Interviewer: The target is an eCIS core domain-containing protein from Micrococcaceae: MNSRDRLRSALNWVNGSTLLGLALAKLAGCEIRPAPRGLLFAHGYSPGLPKASAFTVGNVVLFRAGHAEVARRPSLVAHEARHSAQYALCFGVPFFPAYFFFAGLSWLLTGDPASRNPFERAAGLQAGGYTERPVRPALRRVLRRRVLRRVSVPRRISVPHRPAPGRQPRPPRLPGQ

The starting design is a 69-residue minibinder: QFELMAYIAGEDDLDTFMDEMGEAQELALDFVDVLSEDDPDSELLAGSLSFLEPVSRRYTEYFEWRAAQ

How does it sit?

Designer: Its second helix lies along a hydrophobic stretch of the target, pairing acidic side chains with surrounding arginines. Helix 1 meets target Leu7, Leu11 and Leu89, and helix 3 meets target Phe101. All structures and outcomes here are computed predictions, with no binding measured.

Interviewer: Binder Tyr7 rests against target Ser3, Arg4 and Leu7, hydrogen bonding with Arg4. What's the verdict on Tyr7Gln?

Designer: Favourable: predicted binding improves, and this mutant becomes the template, the design to build on and beat. Glutamine only grazes Arg4 and Leu7, and the binder shifts. Losing the bulky ring may let it settle better.

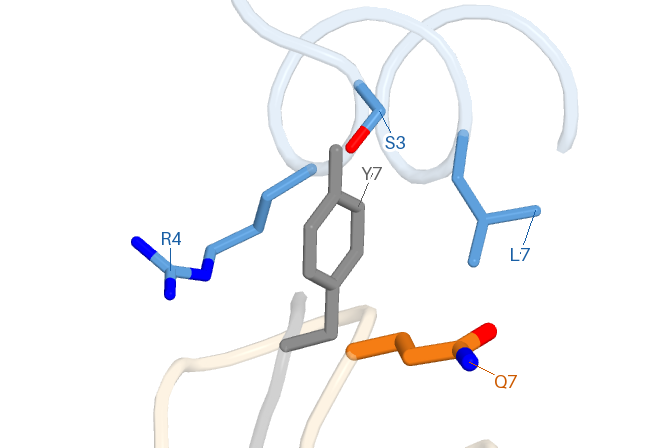
Tyr7Gln beside target Ser3, Arg4 and Leu7, with the old side chain gray, the new one orange and target residues blue. These views use one predicted model apiece and draw its polar contacts as dashes; only those that persist from model to model count as bonds in the text.

Interviewer: Binder Met21 contacts target Phe102 and Pro118. Would Met21Val strengthen the grip?

Designer: No, the modelled grip is far weaker, with no reliable placement of the binder. Short, branched valine probably cannot fill the space methionine reaches.

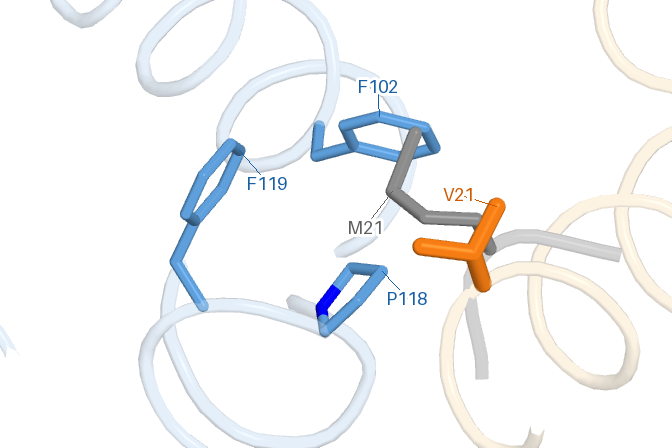
Met21Val with target Phe102, Pro118 and Phe119.

Interviewer: Binder Asp30 forms a salt bridge with target Arg150. Does Asp30Arg make it stick better?

Designer: No, predicted binding is much worse. No convincing pose emerges, plausibly because two positive charges now face each other.

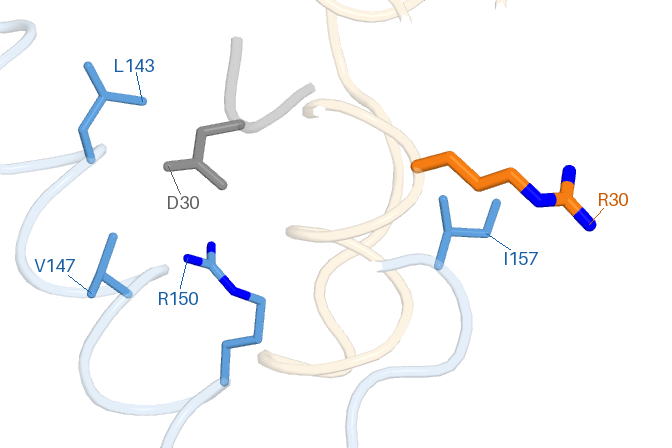
Asp30Arg overlaid on the template's pose, near target Leu143, Val147 and Arg150.

Interviewer: Binder Glu37 just brushes target Arg146. Is Glu37Ala worth synthesizing for tighter binding?

Designer: No, it is predicted to bind far worse, and its placement is uncertain. So light a contact hardly explains that, though longer-range charge attraction may matter.

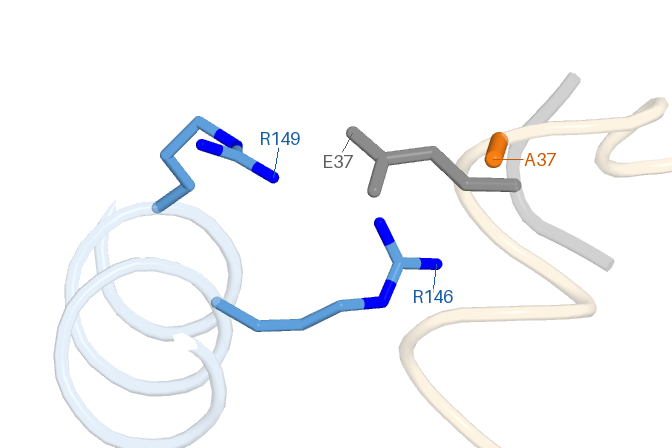
Glu37Ala overlaid on the template's pose, near target Arg146 and Arg149.

Interviewer: Binder Gln7 grazes target Arg4 and Leu7, while binder Asp19 and, faintly, Glu23 touch target Arg162. Are Gln7Ile, Asp19Glu and Glu23Met together expected to increase affinity?

Designer: No, a large decrease is expected. The binder moves: Ile7 grazes the same pair, Glu19 skims target residues 162 to 164, and Met23 has no lasting partner. No single swap can be blamed.

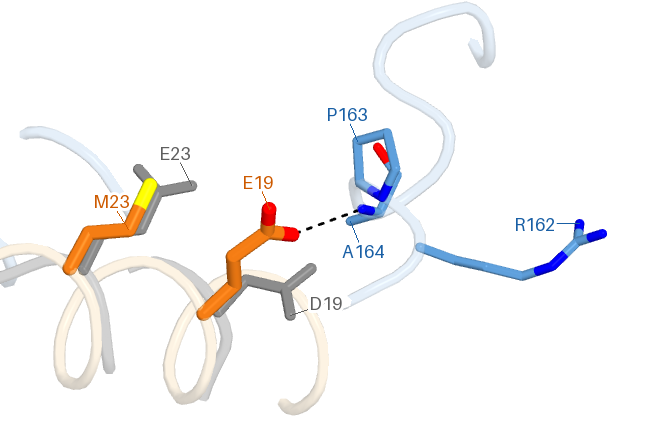
Asp19Glu and Glu23Met with target Arg162, Pro163 and Ala164.

Interviewer: Binder Phe63, in helix 3, makes no consistent target contact. How does Phe63Glu fare?

Designer: Predicted binding improves greatly, making this the template. Glu63 has no stable partner either, but the pose changes: binder Phe31 gains packing against target Leu139 and binder Glu37 against target Arg146, while binder Asp13 loses packing against target Arg82. Extra negative charge may suit this arginine-rich target.

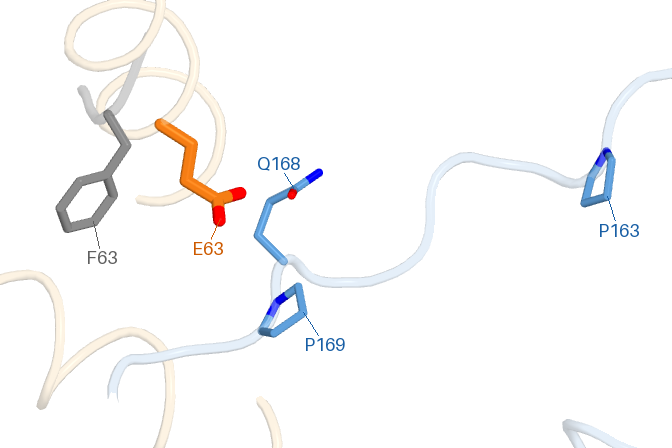
Phe63Glu with target Pro163, Gln168 and Pro169.

Interviewer: Binder Phe31 nestles among target Leu105, Leu108, Leu109 and Leu139. Would Phe31Ser tighten the hold?

Designer: No, the computed hold weakens sharply, leaving no dependable pose. Small, polar serine presumably leaves those leucines uncovered.

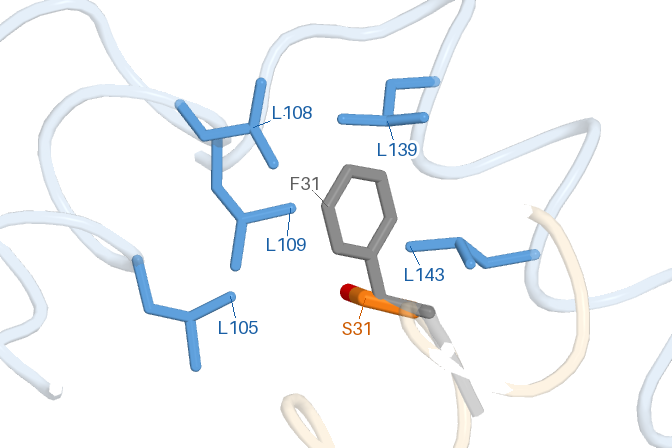
Phe31Ser with target Leu105, Leu108, Leu109 and Leu139.

Interviewer: Besides Phe31 on those leucines, the binder has Ala28 brushing target Leu105, and Leu49 without a regular contact. Do Ala28Gly, Phe31Leu and Leu49Arg together help it stick?

Designer: Yes, predicted binding improves, and all three enter the template. Gly28 still brushes Leu105, Leu31 meets Leu109, and Arg49 stays unengaged. Binder Glu23 and Glu26 gain salt bridges to target Arg116 and Arg150 respectively, while binder Leu27 and Glu37 lose packing against target Arg116 and Arg146. The bridges may outweigh the lost packing, but the credit belongs to the set.

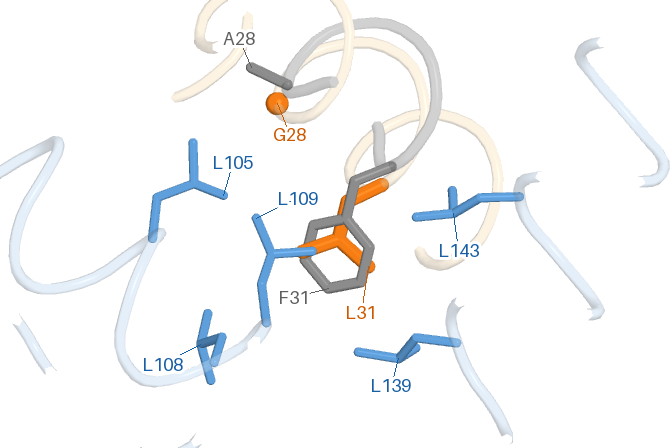
Phe31Leu and Ala28Gly with target Leu105, Leu108, Leu109 and Leu139.

Interviewer: Binder Glu20 lies against target Pro118, Arg121 and Ala122, with salt bridges to Arg121 and Arg173. Is Glu20Pro worth making?

Designer: No, expected binding is far worse. Proline keeps the packing but neither bridge. The pose shifts, and binder Asp13 and Asp30 lose their bridges too. Besides removing the charge, proline probably distorts helix 2.

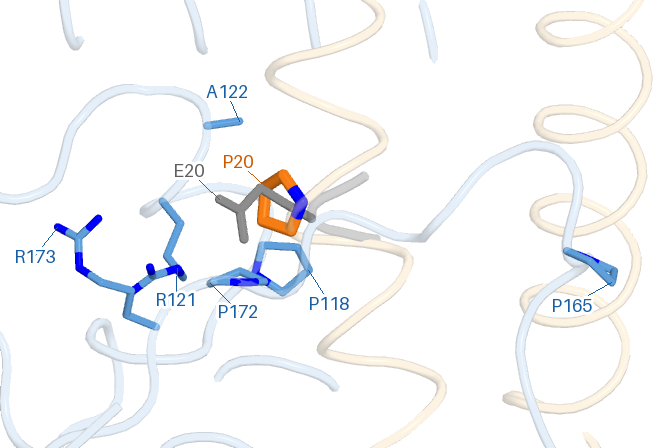
Glu20Pro with target Pro118, Arg121, Ala122 and Arg173.

Interviewer: Binder Arg66, in helix 3, has no persistent target partner. Should Arg66Lys raise affinity?

Designer: No real change is expected, so the template stands. Lysine keeps the charge and is likewise unengaged.

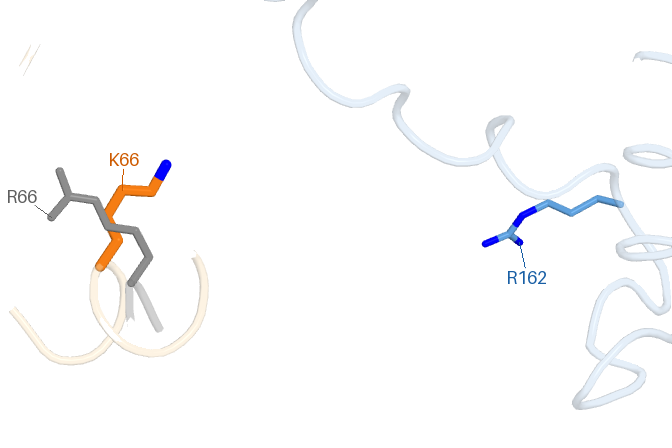
Arg66Lys with target Arg162.

Interviewer: Binder Asp13 pairs with target Arg82, binder Ser48 touches target Phe101, and binder Arg66 remains free. What's the verdict on Asp13Tyr, Ser48Asn and Arg66Thr together?

Designer: Unfavourable, with weaker predicted binding. Tyr13 leans on target Arg82 and Ala122, hydrogen bonding to Gln86 and the Ala122 backbone. Asn48 still touches Phe101, Thr66 is free, and binder Ala9 gains packing against target Leu89. However, binder positions 13, 23 and 26 lose their salt bridges, which may cost more than these contacts repay.

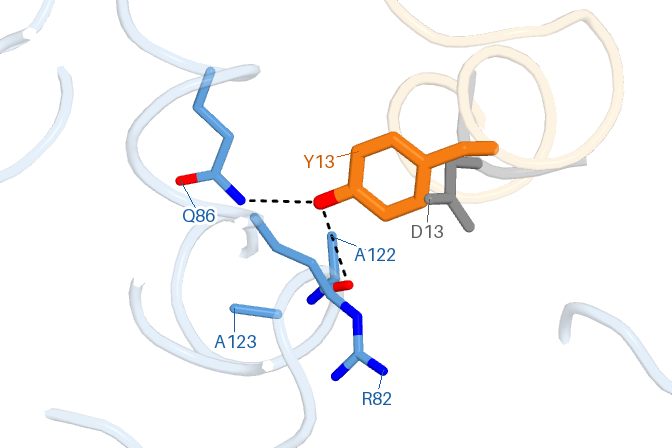
Asp13Tyr with target Arg82, Gln86 and Ala122.

Interviewer: Binder Tyr59, in helix 3, has no lasting hold on the target. Would Tyr59Val strengthen the grip?

Designer: No, modelled binding stays roughly where it was, and tyrosine remains. Valine finds no partner either. Binder Glu26 loses its bridge to target Arg150, apparently at little cost.

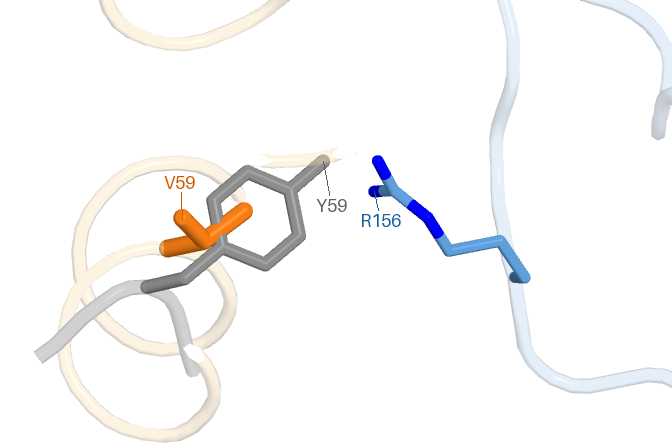
Tyr59Val with target Arg156.

Interviewer: Binder Phe17 sits against target Gln86, Leu89, Phe119 and Ala122. Does Phe17Met stick better?

Designer: No, predicted binding is about level, so the template keeps phenylalanine. Methionine trades target Leu89 for Pro118, suggesting that another large hydrophobic side chain can fill this site.

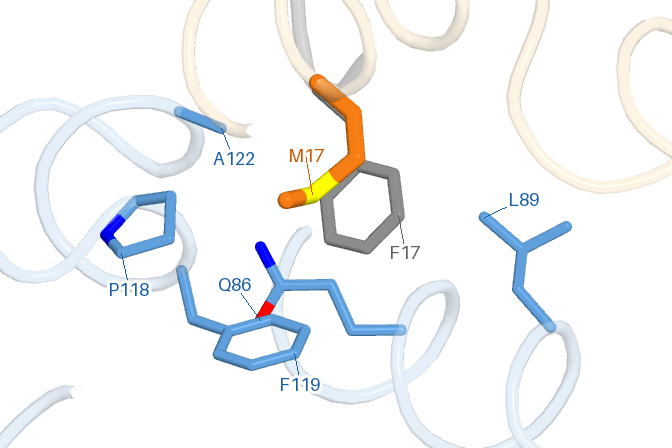
Phe17Met with target Gln86, Leu89, Pro118, Phe119 and Ala122.

Interviewer: Binder Ala9 lightly contacts target Arg4, Ala85 and Leu89. Is Ala9Met worth synthesizing?

Designer: Probably not; computed binding looks unchanged, and alanine stays. Methionine presses against Ala85 and Leu89, and binder Ile8 also reaches Ala85, so more contact need not bring a benefit.

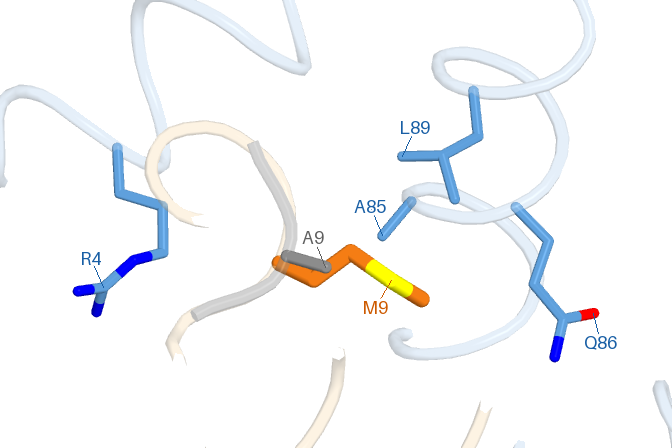
Ala9Met with target Arg4, Ala85 and Leu89.

Interviewer: Binder Asp30 still bridges to target Arg150. Is Asp30Ala expected to increase affinity?

Designer: No appreciable change is expected, and the swap is left out. Alanine gives up the bridge and touches target Arg146. Asp30Arg may therefore suffer from added charge or bulk more than from the lost bridge, although its template differs.

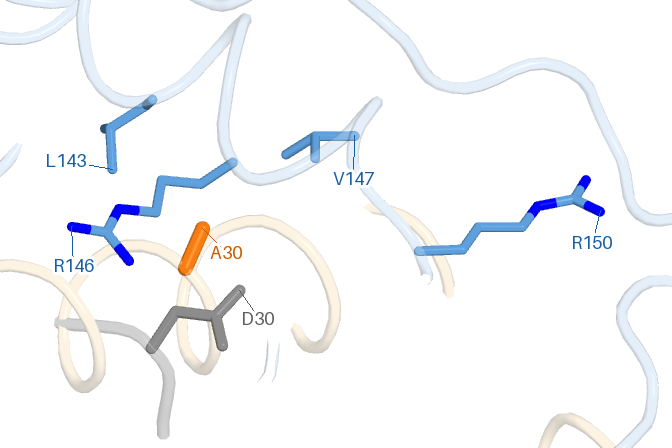
Asp30Ala with target Arg146 and Arg150.

Interviewer: Which design ranks best overall?

Designer: The mutant carrying Tyr7Gln, Ala28Gly, Phe31Leu, Leu49Arg and Phe63Glu, with a confidently modelled interface and far better predicted binding than the start: QFELMAQIAGEDDLDTFMDEMGEAQELGLDLVDVLSEDDPDSELLAGSRSFLEPVSRRYTEYEEWRAAQ

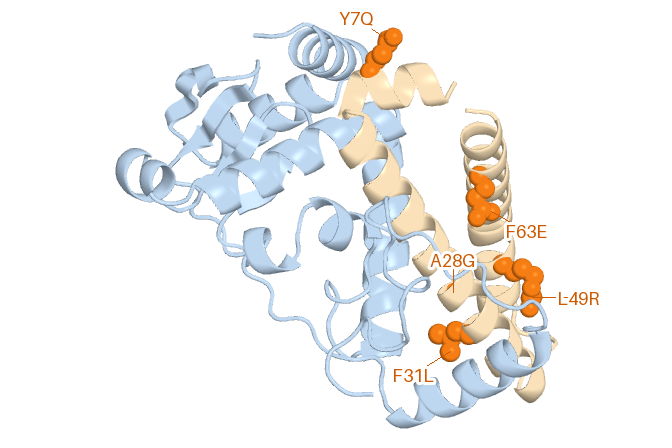
The final complex, with the target pale blue, the binder pale orange and side chains that differ from the start as orange spheres.

Interviewer: What does this target want from a binder?

Designer: The predictions favour a second helix with a hydrophobic face edged by acids. On the binder, that means phenylalanine or methionine at 17 and methionine at 21, around target Phe119, and phenylalanine or, with its companion swaps, leucine at 31 against target Leu109. Binder Met5, Ile8, Phe51 and Leu52 supply flanking packing, though no mutant probes them.

Among the binder's acids, the predictions favour keeping Glu20 for target Arg121 and Arg173, and Glu37 for target Arg146, while the bridges from binder positions 26 and 30 each look dispensable. They also prefer glutamine to tyrosine at 7, and glutamate to phenylalanine at 63. They disfavour shrinking to valine at 21 or serine at 31, putting proline at 20, and facing target Arg150 with another arginine.